# Side-chain swaps in a minibinder for a plasmid stabilization protein

The target is a plasmid stabilization protein from unclassified Planctomycetota.

Target sequence: MTFYKIVIKPGAERDLKGIDMAVLPRIAGAIDGLASNPRSTNTQKIKGSAEDYRLRVGSYRILYKIYEKEKVVDVFAIKHRREAYR

Starting minibinder: SAIMIFVELRKFFLEKVKGKSAEEIRKEFLEFAEEVLRNPELEKSPEADFARYVLEFGNIRVRLDENGDVILGLEREGKPPIEFHWNPELQ

Predicted structure:
């Protein structure tokens, strides 16, 4: 099976620190799943951006880019619903 | 999961990487992993989970970018490659 490389950028790394330990396993599992399917039904392409996507996980949104040529999923932020764009 | 282990040991990474070269950081991680696995009292600890993860991947890569960010890459056949970027001067 071919995988996308998952890159956790510094902003997302810092955001992970602030996530409730009860929710964190769901967030981590969702990020891991992007390696095999970065465009699932829970993913929404962000309007106004060519490469930005949003994956919903409970009250959180995982913000990432897909670099298809490089086979990279670049996770740049993980925000609570109130802080994420719609 | 590598993400869960990294989050649990984030403070260790920040303290071990400050002021060091990429080669020194890589050696620190490998030495820590080997030391932890030699200690049976740590068998079920987060440190041992980290050590097993690091040694299972075999191909740990460390580099520093131009912004001073540490980039840790973990690659192994049959598993998704993953890369963590962080700035050791930021908490």
């Amino acid at each position: 099976m071919t995988f996308y490389k998952i890159v956790i950028k510094p902003g997302a790394e810092r955001d992970l620190k602030g996530i409730d330990m009860a929710v964190l396993p769901r967030i981590a599992g969702a990020i891991d799943g992007l390696a095999s399917n970065p465009r699932s039904t829970n993913t929404q392409k962000i309007k106004g951006s060519a490469e930005d996507y949003r994956l919903r996980v409970g009250s959180y949104r995982i913000l990432y880019k897909i670099y298809e040529k490089e086979k990279v999923v670049d996770v740049f932020a993980i925000k609570h619903r109130r802080e994420a764009y719609r | 999961s590598a993400i869960m282990i990294f989050v649990e040991l984030r403070k260790f990474f920040l303290e071990k990487v400050k002021g060091k070269s990429a080669e020194e950081i890589r050696k620190e991680f490998l030495e820590f992993a080997e030391e932890v696995l030699r200690n049976p009292e740590l068998e079920k600890s987060p440190e041992a989970d980290f050590a097993r993860y690091v040694l299972e991947f075999g191909n740990i890569r460390v580099r520093l970018d131009e912004n001073g960010d540490v980039i840790l890459g973990l690659e192994r056949e049959g598993k998704p490659p993953i890369e963590f970027h962080w700035n050791p001067e930021l908490q």

Every structure and binding outcome described here is a computed prediction, not a measurement.

1. How would the binder swaps V7->I/F84->M/H85->N change the interaction with the target? They are predicted to weaken it greatly, leaving no reliable bound structure. In the starting binder, helix residue V7 rests against target L16 and L24. Strand residues F84 and H85 meet target I8, and H85 also covers target V7, K9 and P10. Any of these swaps could be responsible. The starting sequence remains the working design, the best so far and the basis for the next variant.

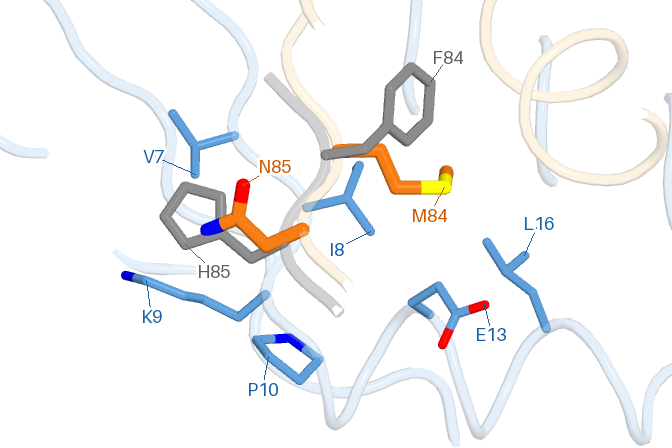
H85->N and F84->M near target I8, K9 and P10, with old side chains gray, new ones orange and target residues blue. These views use one predicted model apiece and draw its polar contacts as dashes; some don't hold up in repeat predictions, and the text doesn't count them.

2. Does S1->Q/I3->V/R10->L confer improved recognition of the target? No, predicted recognition worsens. Binder Q1 still hydrogen-bonds to target D32, now through backbone, and V3 keeps the contacts of I3 with target L16, A28 and I31. Binder L10 lies against target E13 but cannot form arginine's salt bridge. That loss plausibly outweighs removing a positive charge near target K17. The variant is dropped.

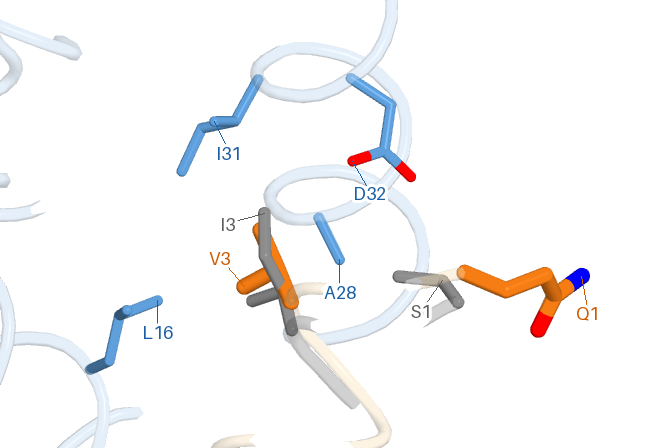
I3->V and S1->Q beside target L16, A28, I31 and D32.

3. Is binding gained or reduced with D69->E/F84->R/L90->R? Sharply reduced, in the prediction, with no dependable placement on the target. Binder D69 and L90 only graze target P10 and R14, whereas F84 sits against target I8. Putting a charged arginine on that hydrophobic side chain is a likely problem, and R90 might also repel target R14.

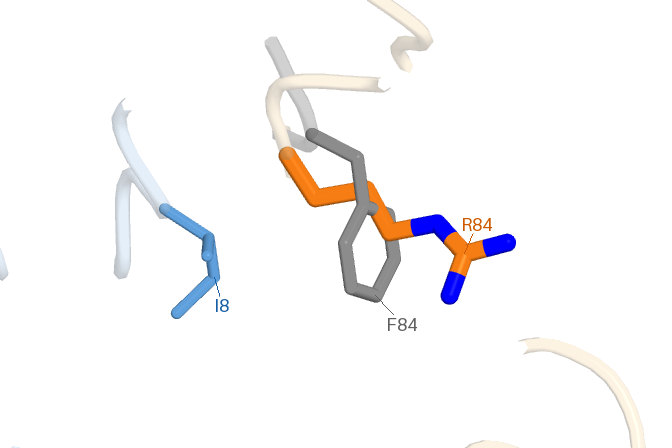
F84->R near target I8, overlaid on the earlier pose.

4. How would K79->Y/P80->K/F84->Y change the interaction? It is expected to become much weaker, and the bound arrangement is uncertain. Binder K79 only brushes target F3, but P80 nestles against target F3 and A35. Lysine replaces that compact, rigid ring with a flexible charged chain, which may unsettle the loop leading into the binding strand. The effects of the two tyrosines cannot be separated from this.

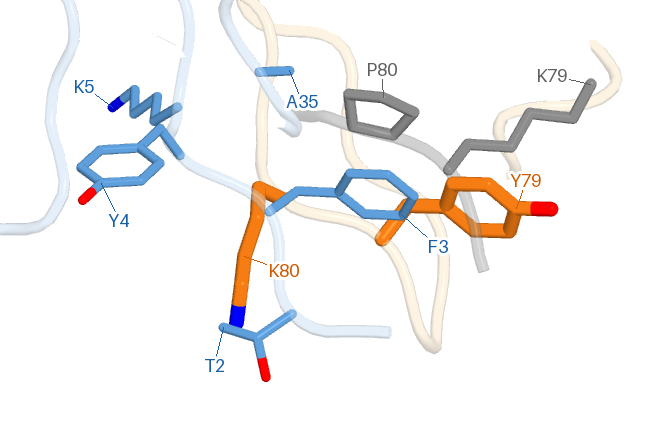
P80->K and K79->Y near target F3, K5 and A35, overlaid on the earlier pose.

5. Does M4->T/P81->R/E83->N improve recognition? No, modelled recognition is far poorer, and no convincing complex forms. Binder M4 spans target L24, P25 and A28, a reach threonine probably lacks. Binder P81 and E83 both contact target K5, with E83 forming a salt bridge. The swaps remove that negative partner and bring a positive charge near the lysine, so both packing and electrostatics may suffer.

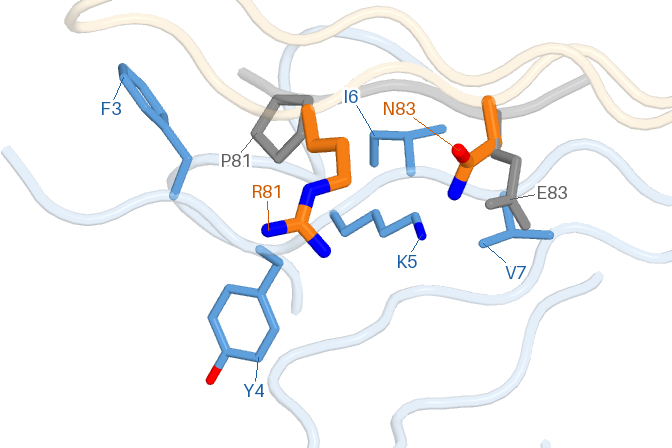
E83->N and P81->R near target K5, I6 and V7, overlaid on the earlier pose.

6. Is binding gained or reduced with V7->W/H85->L/L90->Y? The prediction is a large reduction, with no trustworthy binding mode. Tryptophan may be too bulky for the place binder V7 fills against target L16 and L24. Leucine could in principle keep the backbone hydrogen bonding of binder H85 to target I8, but lacks the flat ring beside target K9 and P10. Binder L90 has little contact to lose.

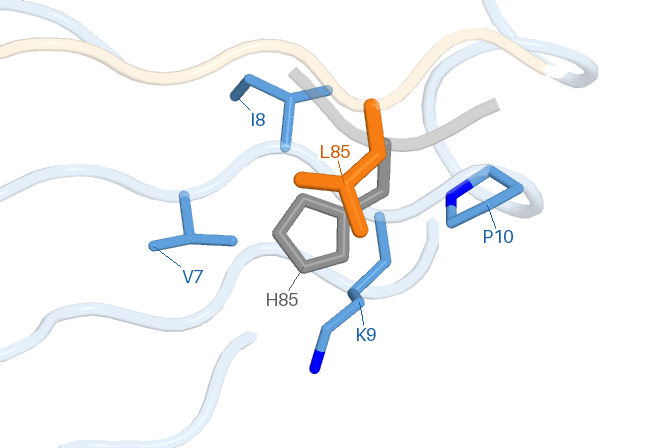
H85->L beside target V7, I8, K9 and P10.

7. How would S1->R/P80->K/E83->V change the interaction? It is predicted to weaken severely, with the binder's position unresolved. Binder S1 hydrogen-bonds to target D32, which arginine might also do. However, the variant gives up both the proline against target F3 and A35 and the salt bridge to target K5. Valine generally suits strands, but it cannot replace that charge pairing.

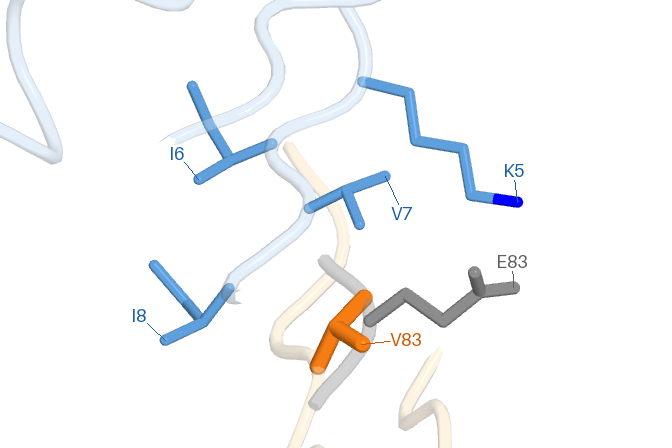
E83->V near target K5, I6, V7 and I8, overlaid on the earlier pose.

8. Does I3->A/D69->V/I82->V improve recognition? No, computed recognition declines. Binder A3 retains target A28 but no longer reaches L16 or I31, and V82 only skims target I6. Position 69 stays marginal. Elsewhere, binder R10 settles against target K17 while Q91 loses its hydrogen bond to that residue. The smaller side chains at 3 and 82 appear to leave hydrophobic surface underfilled.

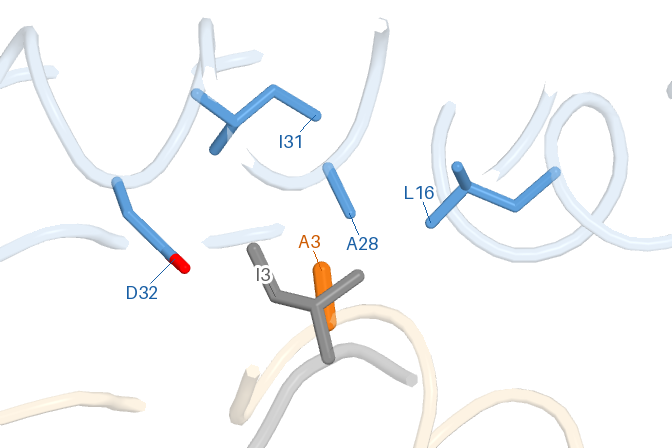
I3->A beside target L16, A28, I31 and D32.

9. Is binding gained or reduced with V7->L/R10->M/F84->Y? Reduced, according to the prediction. Binder L7 still meets target L16 and L24, and Y84 still meets target I8, so tyrosine alone is unlikely to explain the collapse of variant 4. Binder M10 loses the salt bridge and hardly reaches target E13. Binder I3, F6 and Q91 also lose contact with target L16, E13 and K17, respectively, suggesting that the helix sits less snugly.

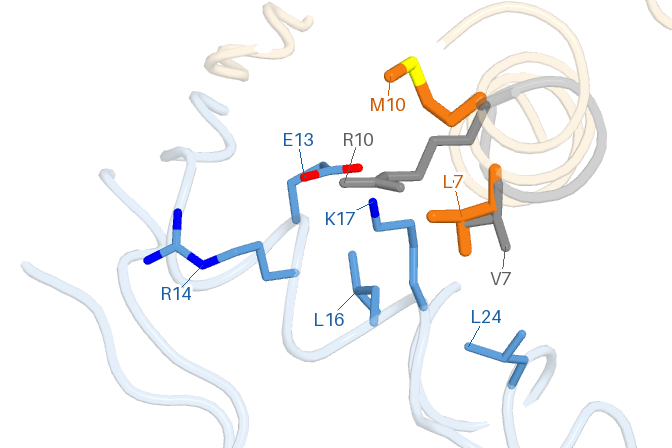
V7->L and R10->M beside target E13, L16, K17 and L24.

10. How would D69->N/E83->W/H85->L change the interaction? It is expected to weaken drastically, leaving no credible docked structure. Binder D69 is peripheral, but E83 and H85 pair their backbones with target I6 and I8 and lie on either side of target V7. Replacing both with hydrophobic residues removes the salt bridge to target K5 and may disturb the pairing of the strands.

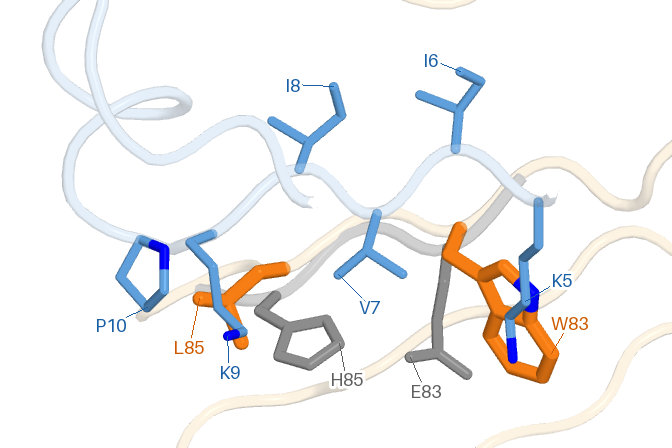
E83->W and H85->L along target K5 to P10, overlaid on the earlier pose.

11. Does E8->Q/L9->H/W86->F improve recognition? Yes, predicted recognition improves. Binder E8 has no lasting target contact, whereas neutral Q8 rests against target M21, a nonpolar neighbor that may suit it better than a charge. Binder F86 keeps tryptophan's contact with target E13, and position 9 stays off the interface. Binder R10 now also lies against target K17, although binder R61 comes near the like-charged target K5. No single swap can take the credit, and all three enter the working design.

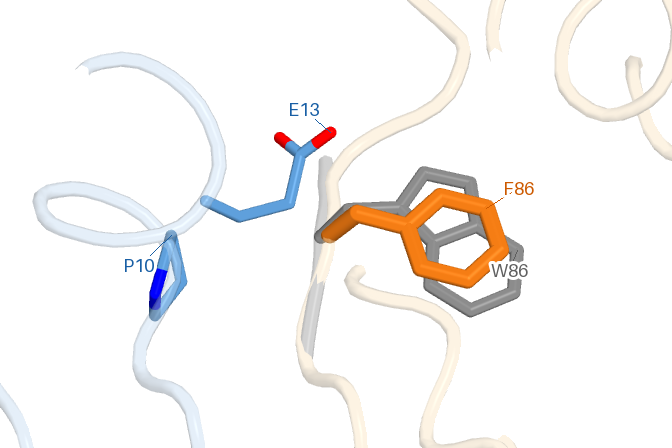
W86->F beside target P10 and E13.

12. Is binding gained or reduced with I82->T/E83->A/F86->L? Greatly reduced, in the model. Binder T82 still touches target I6, and A83 keeps the backbone hydrogen bonds to target I6 and I8. Lost are the salt bridge to target K5 and the side-chain packing on K5 and V7. Binder L86 scarcely reaches target E13, and Q8 leaves target M21. Although binder R61 is no longer close to target K5, that relief and the intact backbone pairing seem unable to compensate.

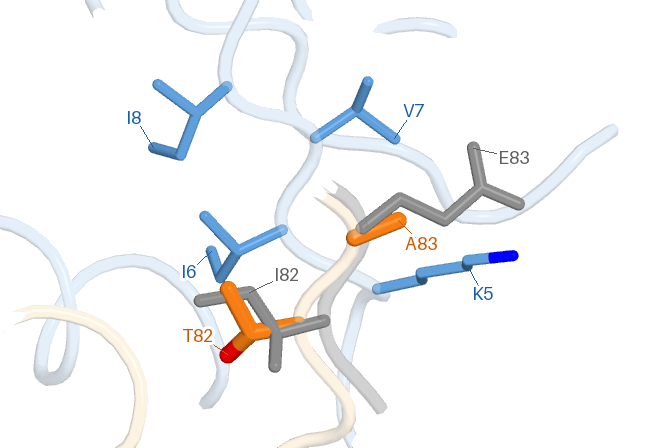
E83->A and I82->T beside target K5, I6, V7 and I8.

13. How would P80->K/E83->F/F86->P change the interaction? It is predicted to weaken steeply, with no well-defined complex. The binder again loses its proline against target F3 and A35 and its charge pairing with target K5. Proline at 86 also removes the aromatic ring beside target E13 and, having no backbone NH, may distort the binder's strand.

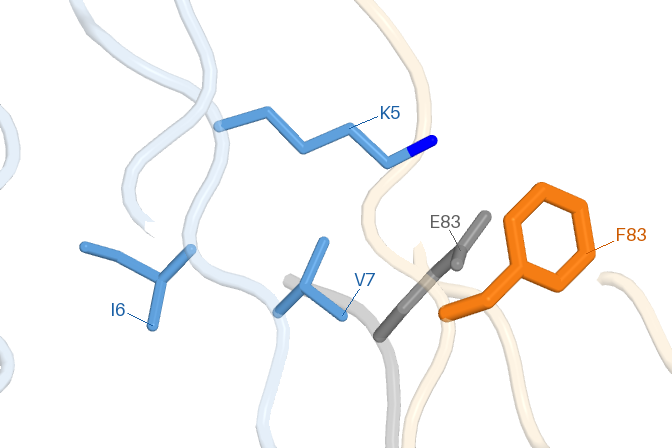
E83->F near target K5, I6 and V7, overlaid on the earlier pose.

14. Does R61->H/G78->I/I82->D improve recognition? No, it is computed to be far worse, and the binder cannot be placed with confidence. Removing binder R61 could ease repulsion from target K5, but D82 puts a charge where isoleucine meets hydrophobic target I6. Binder G78 only grazes target F3, though its loop may need glycine's flexibility.

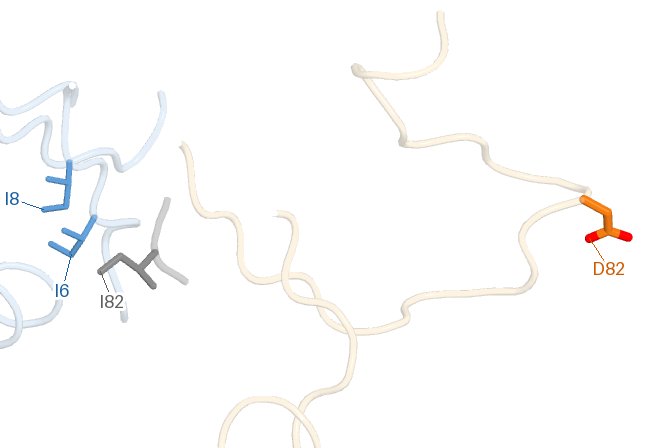
I82->D near target I6 and I8, overlaid on the earlier pose.

15. Is binding gained or reduced with E28->V/L30->I/K44->G? Gained, according to the prediction. Binder positions 28 and 30 lie in the second helix and 44 in a loop, and none makes steady contact with the target before or after. The contacts therefore do not explain the gain, which might come from the binder's own fold. These swaps join the working design.

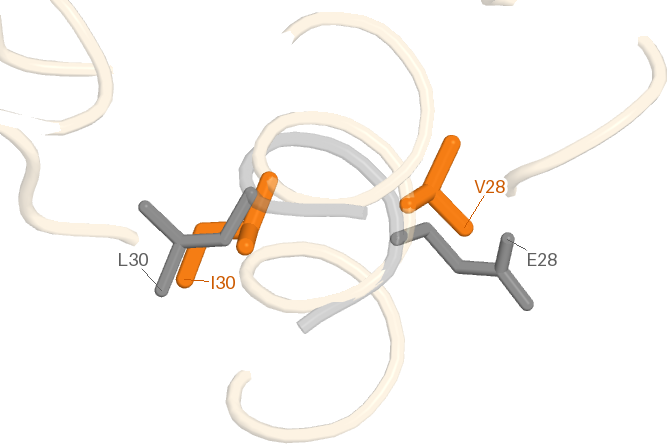
E28->V and L30->I, with no target residue close enough to draw.

16. How would I3->F/F84->R/F86->Y change the interaction? It is expected to weaken substantially, with no reliable bound arrangement. Binder F3 may crowd the space isoleucine fills among target L16, A28 and I31. As in variant 3, R84 replaces a hydrophobic partner of target I8 with a charge. Tyrosine at 86, by target E13, looks milder, but its own effect is unknown.

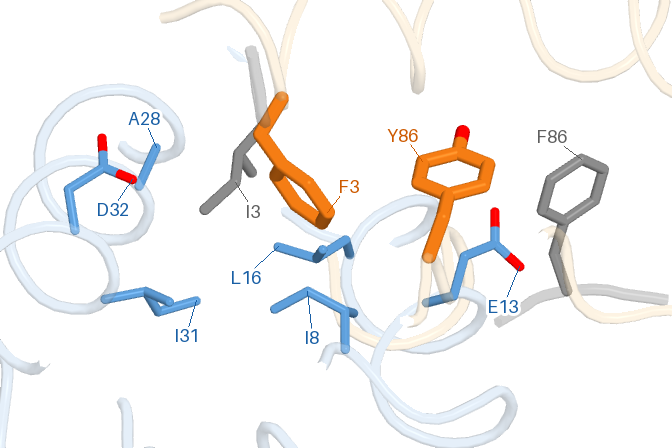
I3->F and F86->Y near target E13, L16, A28 and I31, overlaid on the earlier pose.

17. Does R10->Y/P80->V/F86->N improve recognition? No, predicted recognition falls heavily, and the bound structure is uncertain. Binder Y10 cannot form a salt bridge with target E13, and N86 removes the aromatic ring beside the same residue. Valine at 80 stays nonpolar for target F3 and A35 but lacks proline's backbone constraint. Several modest losses may be adding up.

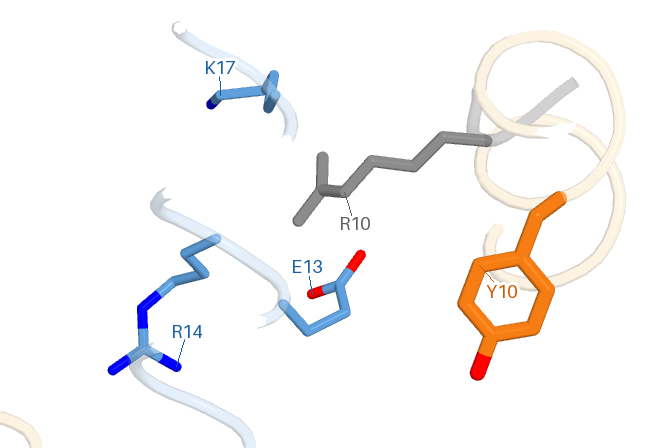
R10->Y near target E13, R14 and K17, overlaid on the earlier pose.

The best design is variant 15, which carries E8->Q/L9->H/E28->V/L30->I/K44->G/W86->F. It is predicted to bind far better than the starting binder, with a confidently modelled interface.

Final sequence: SAIMIFVQHRKFFLEKVKGKSAEEIRKVFIEFAEEVLRNPELEGSPEADFARYVLEFGNIRVRLDENGDVILGLEREGKPPIEFHFNPELQ

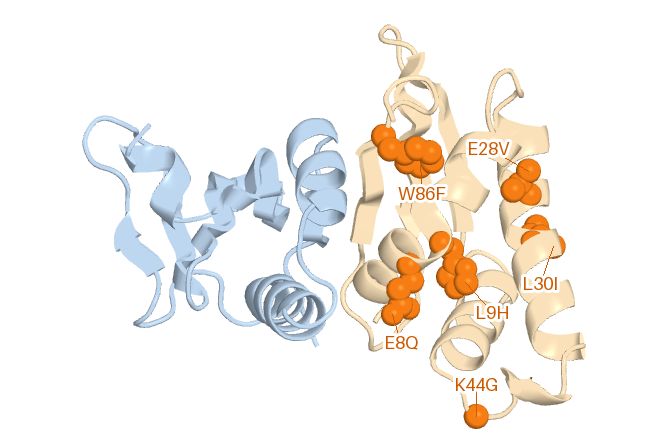
The final complex, with the target pale blue, the binder pale orange and side chains that differ from the start as orange spheres.

The predictions favor a binder that grips this target with both a strand and a helix, though grouped swaps make each position's preference an inference. Along the strand, binder P81, E83 and H85 pair with the backbone of target I6 and I8. The favored side chains are proline at 80 against target F3 and A35, isoleucine at 82 against I6, and phenylalanine at 84 against I8. Glutamate at 83 pairs with target K5, and every variant replacing it or H85 is predicted to be far worse. An aromatic ring at 86 sits against target E13, with phenylalanine in the best design.

On the helix, the predictions favor medium-sized hydrophobic residues, I3, M4 and V7, over the target patch formed by L16, L24, P25, A28 and I31. Binder R10 supplies a salt bridge to target E13, which F6 also contacts, and neutral Q8 reaches target M21. At the edges, binder S1 and Q91 hydrogen-bond to target D32 and K17, and L90 rests on target R14.

The predictions argue against losing either salt bridge, placing charges at binder positions 82 or 84, replacing P80, shrinking the side chains at 3 and 82, or putting large aromatics at 3 and 7. They favor preserving these core contacts while exploring the rim of the interface and positions away from it.